The target is an IS200/IS605 family transposase from Cyanobacteriota.

Target sequence: MKYSLNKGRSCVYKISLHLVFVTKYRKCAITPEMLEVMEECMGSICEGMECQLEEFNGEADHVHLLVDLSPKVAPSVLVNSLKSVSSRKMRQQFGKHLSQFYWGKPQFWSKAYCAVSTGGAPMRVVKRYIQNQDTPLAPPNHRFGRGMRG

Starting antibody Fv, numbered sequentially along each chain: VH: EVQLVESGGGVVQPGRSLRLSCAASGFTFGNARMHWVRQAPGKGLEWVAVISTYSTLTYYADSVKGRFTISRDNSKSTLYLQMNNLRAEDTAVYYCARQERNYGFGFTRTANYLDYWGQGTLVTVSS VL: QSVLTQPPSVSAAPGQKVTISCSGSSSKLGIRRMSWYQQLPGTAPKLLIYDNNKRPSGIPDRFSGSKSGTSATLGITGLQTGDEADYYCGTYDASTSSIVFGGGTKLTVL

Folding the sequences together gives this model.
């Protein structure tokens, strides 16, 4: 395992996590404005949990995060907070826009996520995960749009 | 070559307004967050305001909130600071500064620092 | 909210080493990355150190940075008279998208 080391009293450690979140039904719902709010929101969540958001990027249907994880924090706890809080923030601030994709339902992220620790070939795994995501059949909606992007 | 050039400073009376501009060149302006930082004569640096690349996020220091407005025009690569109801304590050199987004391996990150600064424009508020 | 404390001044002779400290009381500073800025007399600040210990291109390796807990240190070896400047630490607060600066340290090279 290859980590950039942090000094502790009895050990030196670092844990980094590559995360990918995909929109529910793989809708192209994410705009550049939404990405700005997401980056700030997720950065703040990470700091509140003694973690650090190192990298953030996104496309219309997914986001990538690199997070330096505090050893005190279970990855699943961090992921749950990142997804739930950011979903709420997106619905609060961009709810009118999101109604085109989710018909007013409280949905944003797919339940599944990709998490890869450092030291492997994370880009290859992340790319495969994204390629394997399918768009489920959407309910009828006269506001249904495609290609929403920055 | 990255360049940031501030303008619009001058001497004004308390209660008046000024608008500062910062002309940017040598980089993709629309990819960077932009800040104003000021420095009163003989004093340290004081962060003033930030605006995100798409202007979705703006934040202000408590000392200027409600009086100053940061804005940008990406088509002109220009950052602005509208300063209303100026006070003597606003007397400072005002710098614009870039918070770039670096593209890493497969990822984009927003820097945790201000990598380029303009030379500043002096605002003097006095009777 | 966060306050970064620096000594108001430090001095050393040419060729010597000097360190400048920067510390804060907020526990969040333990995970935040520190930056350092050099302001030569009559000029704008310039980025000197980022991400606690990294140098931008063009900054000589006699400038170094380190961080332990909520304290950061700028080290300057082989002092030159041209190093006489004000030095500021700074950190980014992701929750408010703001930069918090230390009060600055005046370096005098005697």
């Amino acid at each position: 395992m290859k980590y950039s080391l942090n000094k502790g009293r009895s050990c030196v450690y670092k844990i980094s996590l590559h995360l990918v979140f995909v929109t529910k039904y793989r809708k192209c719902a994410i705009t550049p404005e939404m990405l700005e709010v997401m980056e700030e929101c997720m950065g703040s969540i990470c700091e509140g949990m003694e973690c650090q958001l190192e990298e953030f990027n996104g496309e219309a249907d997914h986001v990538h995060l690199l997070v330096d994880l505090s050893p005190k924090v279970a990855p699943s706890v961090l992921v749950n907070s990142l997804k739930s809080v950011s979903s709420r923030k997106m619905r609060q601030q961009f709810g009118k826009h999101l109604s085109q994709f989710y018909w007013g339902k409280p949905q944003f992220w797919s339940k599944a996520y990709c998490a890869v620790s450092t030291g492997g070939a994370p880009m290859r795994v992340v790319k495969r995960y994204i390629q394997n995501q399918d768009t489920p059949l959407a309910p009828p909606n006269h506001r249904f749009g495609r290609g929403m992007r920055g | 070559e990255v360049q940031l050039v501030e303008s619009g400073g001058g001497v004004v009376q308390p209660g008046r307004s000024l608008r500062l501009s910062c002309a940017a060149s040598g980089f993709t302006f629309g990819n960077a967050r932009m800040h104003w930082v000021r420095q009163a004569p003989g004093k340290g640096l004081e962060w003033v305001a930030v605006i995100s690349t798409y202007s979705t996020l703006t934040y202000y220091a408590d000392s200027v909130k409600g009086r100053f407005t940061i804005s940008r025009d990406n088509s002109k690569s220009t950052l602005y600071l509208q300063m209303n109801n100026l006070r003597a304590e606003d007397t400072a050199v005002y710098y614009c500064a870039r918070q770039e987004r670096n593209y890493g391996f497969g990822f984009t990150r927003t820097a945790n620092y201000l990598d380029y600064w303009g030379q500043g424009t002096l605002v003097t508020v006095s009777s | 909210q966060s306050v970064l404390t620096q000594p108001p001044s430090v001095s050393a002779a040419p060729g010597q080493k000097v360190t400048i400290s920067c510390s804060g009381s907020s526990s969040k500073l333990g995970i935040r990355r520190m930056s350092w800025y050099q302001q030569l007399p009559g000029t704008a600040p310039k980025l000197l150190i980022y991400d606690n210990n990294k140098r931008p291109s063009g900054i000589p390796d006699r400038f170094s940075g380190s961080k332990s807990g909520t304290s950061a240190t700028l080290g300057i070896t082989g002092l030159q008279t041209g190093d006489e400047a004000d030095y500021y630490c700074g950190t980014y607060d992701a929750s408010t998208s703001s930069i918090v600066f230390g009060g600055g340290t005046k370096l005098t090279v005697l």

All structures and outcomes here come from computation, and none has been measured.

## Step 1: VH 110 and VL 32

Q: What does VH T110->H + VL R32->H do to the starting design?

A: It is predicted to weaken binding, so the start remains the running best. In CDR-H3, histidine keeps threonine's hydrogen bond to target E39 and adds packing. In CDR-L1, however, the mostly neutral histidine gives up arginine's salt bridge to target E47, and the pose shifts. That lost charge pair is the likelier cost.

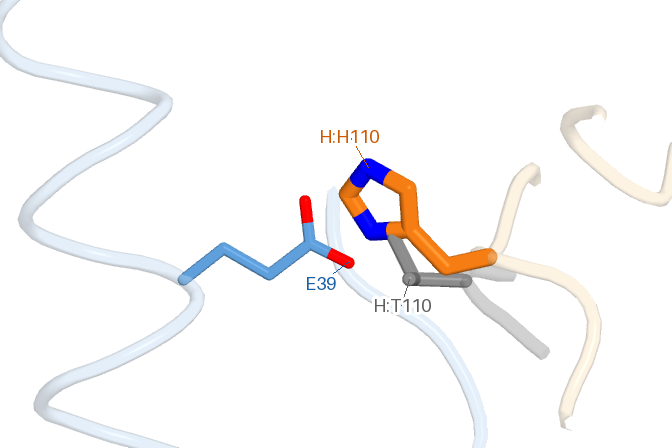
VH T110->H beside target E39, with the old side chain gray, the new one orange and target residues blue. These views use one predicted model apiece and draw its polar contacts as dashes; the text follows the consensus of the predictions, so the two can differ.

## Step 2: VH 57, 101 and 107

Q: How does VH L57->V + R101->N + F107->W fare?

A: It comes out far behind in the prediction, with no reliable pose. Previously, VH L57 lay against target V37 and E40, VH R101 paired with target E39, and VH F107 rested on target E55. Removing the charge or enlarging the ring could be responsible, but the mutations cannot be separated.

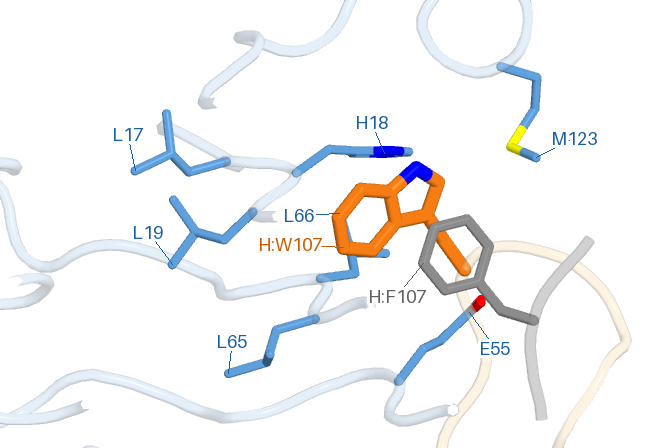
VH F107->W laid onto the earlier pose, near target H18, E55, L66 and M123.

## Step 3: VH 33 and 112

Q: What about VH R33->K + N112->H?

A: Predicted binding is about the same, and neither is kept. In CDR-H1, lysine loses arginine's faint contact with target E36, while the CDR-H3 histidine only grazes target Q52, as asparagine did. The pose shifts, gaining a salt bridge between VH R109 and target E55 but losing contacts with target E33 and E40.

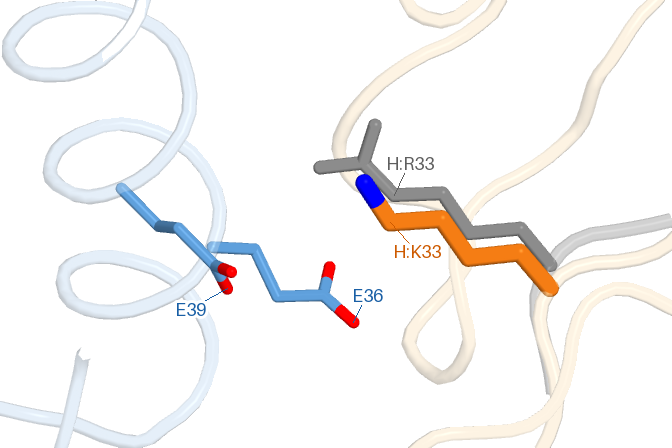
VH R33->K near target E36 and E39.

## Step 4: VH 110 and VL 31

Q: What follows from VH T110->L + VL I31->R?

A: The pair comes out ahead in the prediction and becomes the running best. VL I31 lay against target E47 and E50. Arginine forms a salt bridge with target D68, hydrogen-bonds to the E50 backbone and packs along that loop region, a natural fit for an acidic patch.

Leucine cannot keep the hydrogen bond to target E39, but the pose shifts and the backbone of VH 105 to 107 now bonds to target E55. Either mutation could contribute.

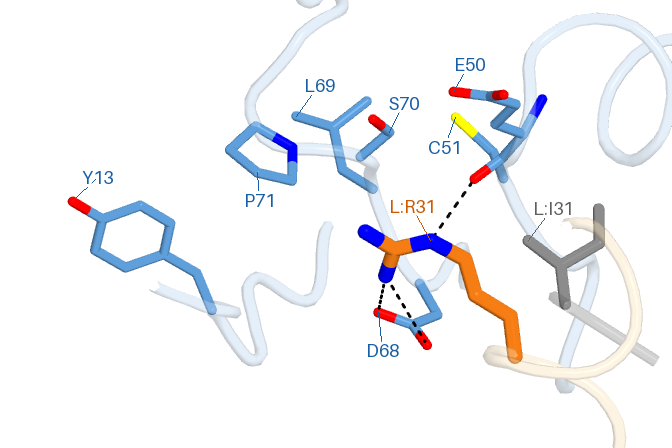
VL I31->R among target E50, C51, D68 and S70.

## Step 5: VH 54, 57 and 112

Q: What is the effect of VH Y54->L + L57->V + N112->R?

A: It is predicted to strengthen binding greatly, and all three join the running best. VH N112 had no stable contact, whereas arginine reaches a target strand, forming a salt bridge with E54 and hydrogen bonds to Q52 and the L53 backbone. This looks like the main gain, though it is not isolated.

In CDR-H2, leucine preserves tyrosine's contacts with P32, E33 and E36 on the target helix, and valine still covers target V37 and E40.

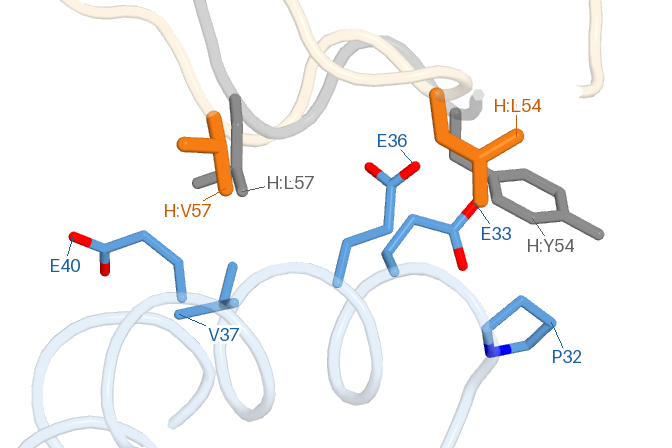
VH Y54->L + L57->V against target P32, E33, E36, V37 and E40.

## Step 6: VH 53, 57 and 105

Q: Where does VH T53->H + V57->M + F105->K land?

A: Behind the running best in the prediction. Histidine and methionine keep the old contacts, and both add packing on target E36. Lysine loses phenylalanine's packing on target L66 and its backbone bond to target E55, and VH G106 and F107 let go of E55 too. Loosening CDR-H3 may outweigh the extra helix contact.

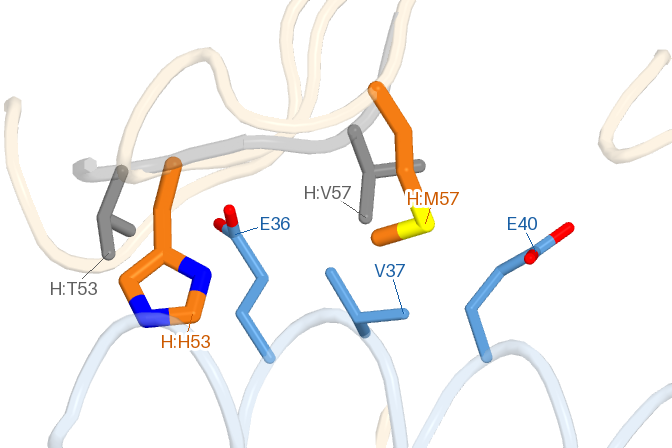
VH V57->M + T53->H beside target E36, V37 and E40.

## Step 7: VH 56 and 57

Q: What happens with VH T56->V + V57->L?

A: The pair is predicted to be tolerated, without displacing the running best. Valine trades threonine's hydrogen bond to target E36 for nonpolar contact with target V37. Leucine at VH 57 covers the same target residues that valine did, V37 and E40.

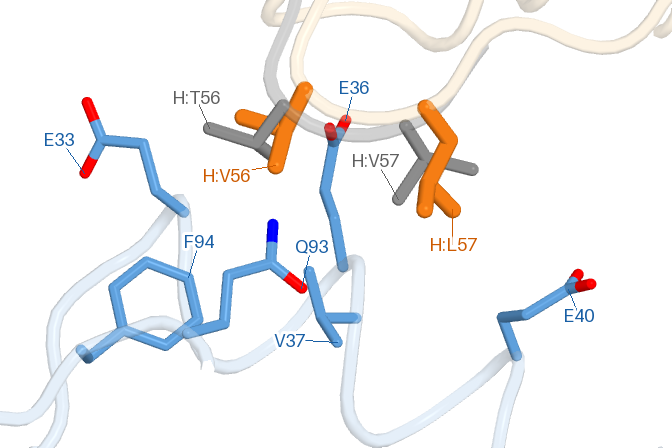
VH T56->V + V57->L near target E33, E36, V37 and E40.

## Step 8: VH 56 and VL 30

Q: And VH T56->V + VL G30->Q?

A: This is a better predicted binder, and both mutations enter the running best. Valine again gives up the hydrogen bond and now nestles against target E33, E36 and V37, suggesting that nonpolar packing suits this spot. VL 30 makes no lasting contact before or after, and VL R31 loses its hold on target Y13 and E50, so the contacts only partly explain the gain.

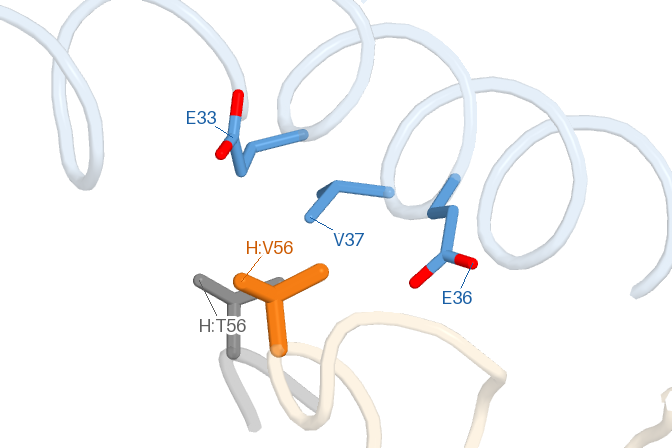
VH T56->V against target E33, E36 and V37.

## Step 9: VH 58 and VL 97

Q: What comes of VH T58->I + VL S97->K?

A: Binding is predicted to weaken. VH 58 has no steady contact either way. In CDR-L3, lysine turns serine's glancing contact with target E40 into a salt bridge, but VL S27 loses its bond to target E50 and VL A94 leaves target G43. An exposed charge pair may not repay such losses.

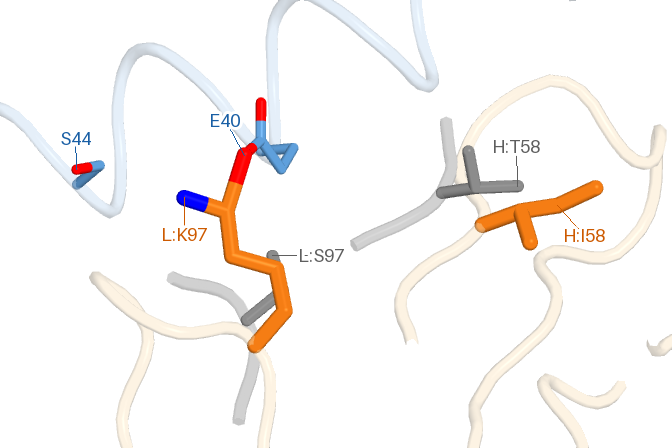
VL S97->K + VH T58->I, with target E40 and S44.

## Step 10: VH 55 and VL 97

Q: How does VH S55->D + VL S97->K compare?

A: It is a poorer predicted binder. Lysine again pairs with target E40, and also bonds to its backbone. Aspartate, like serine, just brushes target E36, but brings a potentially repulsive charge. VH T108 also loses a bond to the target's F56 backbone. The lysine is now shared by two setbacks, though never tested alone.

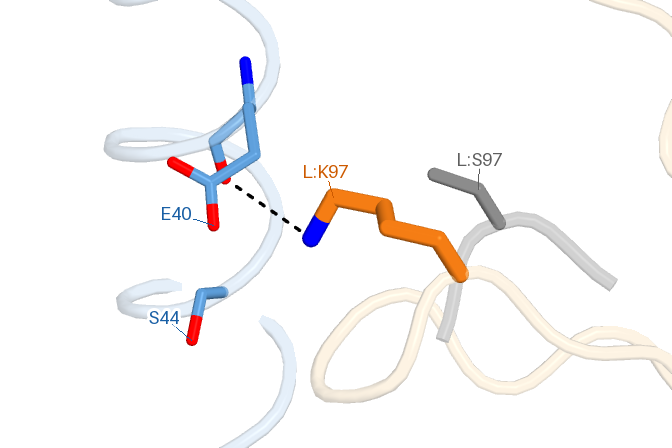
VL S97->K near target E40 and S44.

## Step 11: VH 54, VH 56 and VL 93

Q: What does VH L54->K + V56->R + VL D93->K do?

A: It is predicted to be very damaging, despite the acidic surroundings. None of the new charges forms a salt bridge. VH K54 retains leucine's contacts, while VH R56 keeps target E33 but swaps E36 and V37 for F94. VL K93 removes a like-charge clash with target E47, yet hardly reaches it. Burying unpaired charges against the helix is a plausible cost.

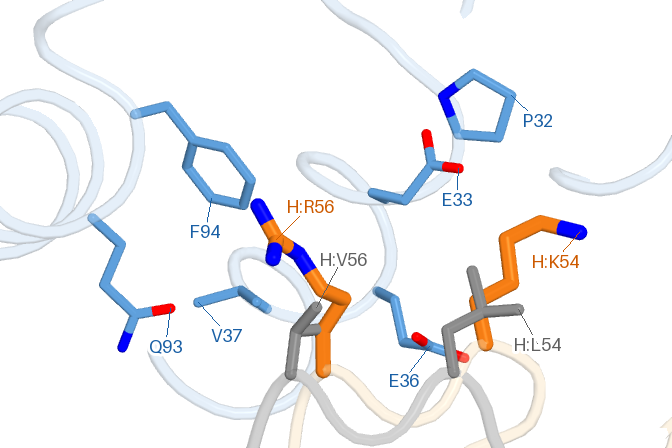
VH V56->R + L54->K near target P32, E33, E36, V37 and F94.

## Step 12: VH 54 and 55

Q: What about VH L54->R + S55->I?

A: The prediction puts it far behind. Arginine keeps leucine's contacts with target P32, E33 and E36 without forming a salt bridge, and isoleucine loses serine's slight touch on E36. Farther away, the backbone bonds from VH 105 to 107 to target E55 disappear. Together with step 11, this suggests that VH 54 prefers an uncharged side chain.

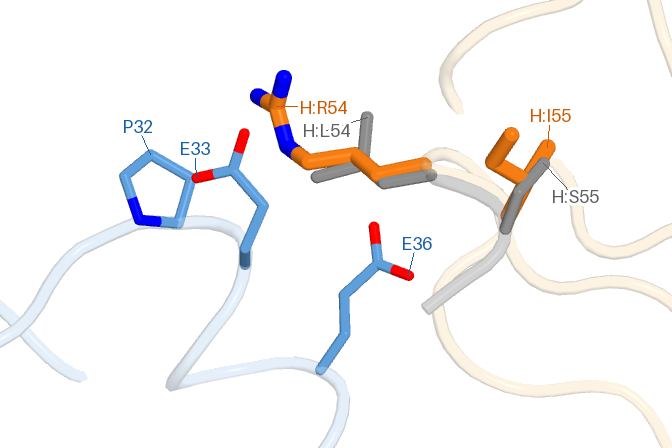
VH L54->R + S55->I beside target P32, E33 and E36.

## Step 13: VH 105 and VL 98

Q: How does VH F105->S + VL S98->T turn out?

A: Predicted binding is essentially unchanged, and the running best stands. Serine loses the ring's packing on target M123, but keeps the backbone bond to target E55 and adds one through its hydroxyl. VL 98 makes no steady contact in either form. The ring appears dispensable when the backbone bond holds.

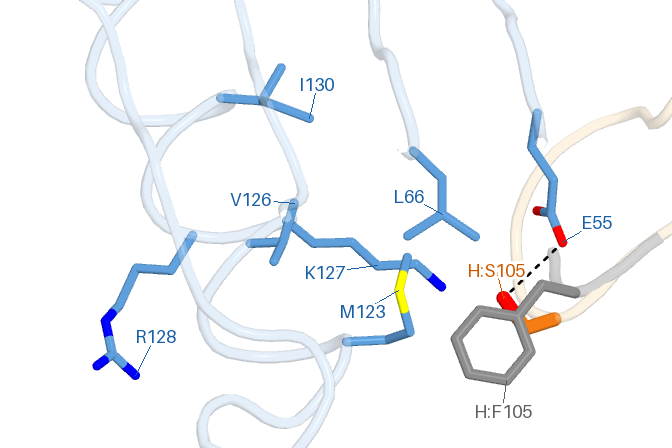
VH F105->S near target E55, L66 and M123.

## Step 14: VL 95 and 97

Q: What is the result of VL S95->D + S97->I?

A: The pair is predicted to be neutral and is not kept. Aspartate replaces packing on target S44 with a hydrogen bond, while isoleucine merely skims target E40, as serine did. These CDR-L3 positions seem peripheral.

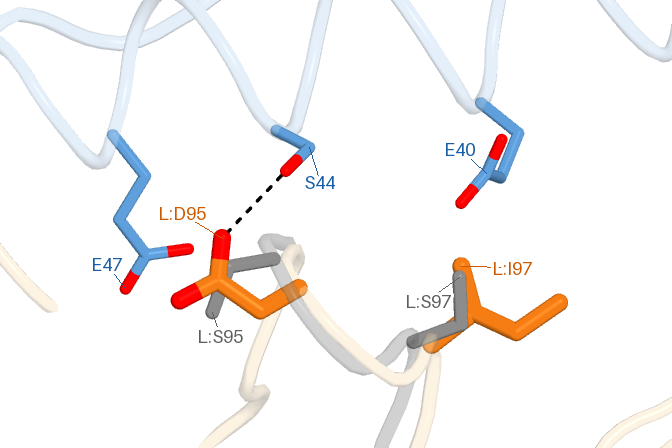
VL S95->D + S97->I near target E40, S44 and E47.

## Step 15: VH 105, VL 92 and VL 95

Q: What happens with VH F105->Q + VL Y92->R + S95->Q?

A: It comes out level in the prediction, leaving the running best in place. VH Q105 loses target M123 but keeps the backbone bond to target E55. VL Q95 extends its contact from target S44 to E47. VL R92, replacing a tyrosine that grazed E47, forms a salt bridge with target E40, as does VH R33. VH Y59 loses its grip on E40, however, so these may be exchanges more than additions.

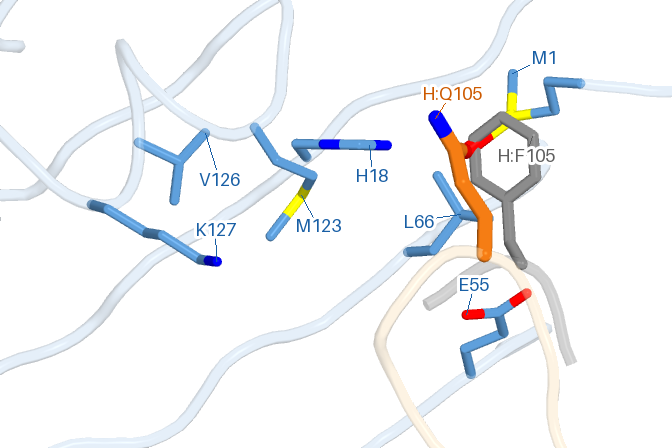
VH F105->Q near target H18, E55, L66 and M123.

## What the target wants

The overall best is the step 8 design, carrying VH Y54->L + T56->V + L57->V + T110->L + N112->R and VL G30->Q + I31->R. It is a far better predicted binder than the start, with a confidently modelled interface.

Final sequence: VH: EVQLVESGGGVVQPGRSLRLSCAASGFTFGNARMHWVRQAPGKGLEWVAVISTLSVVTYYADSVKGRFTISRDNSKSTLYLQMNNLRAEDTAVYYCARQERNYGFGFTRLARYLDYWGQGTLVTVSS VL: QSVLTQPPSVSAAPGQKVTISCSGSSSKLQRRRMSWYQQLPGTAPKLLIYDNNKRPSGIPDRFSGSKSGTSATLGITGLQTGDEADYYCGTYDASTSSIVFGGGTKLTVL

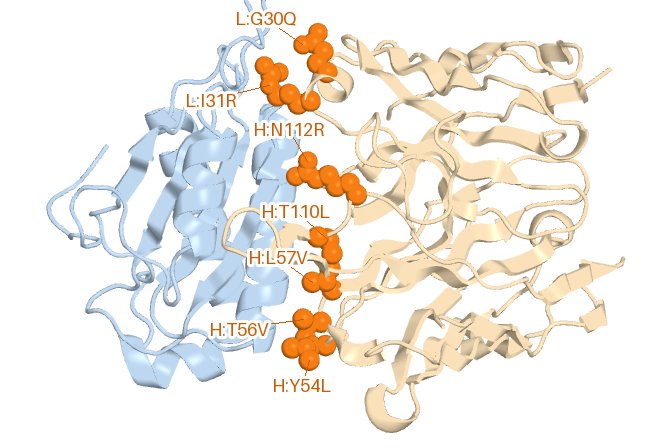
The final complex, with the target pale blue, the binder pale orange and side chains that differ from the start as orange spheres.

Along the target helix, the predictions favor nonpolar side chains at VH 54, 56 and 57, covering P32, E33, E36, V37 and E40. Beside them, VH S52 and T53 hydrogen-bond to target E36, and VH Y59 to target E40.

Along the target strand, they favor CDR-H3 backbone bonds to E55 and F56, with VH F107 packed alongside. VH 105 can be polar if its backbone bond survives.

The favored design also places arginines within reach of target acids: VH R101 at E39, VH R109 at E54 and E55, VH R112 and VL R33 at E54, and VL R32 at E47. VL R31 ends up resting on target S70.

Positive charge is not favored everywhere. Although these mutations were only tested in combinations, the predictions argue against basic residues at VH 54 and 56, lysine at VH 105 or VL 97, enlarging VH F107, and giving up VH R101 or VL R32.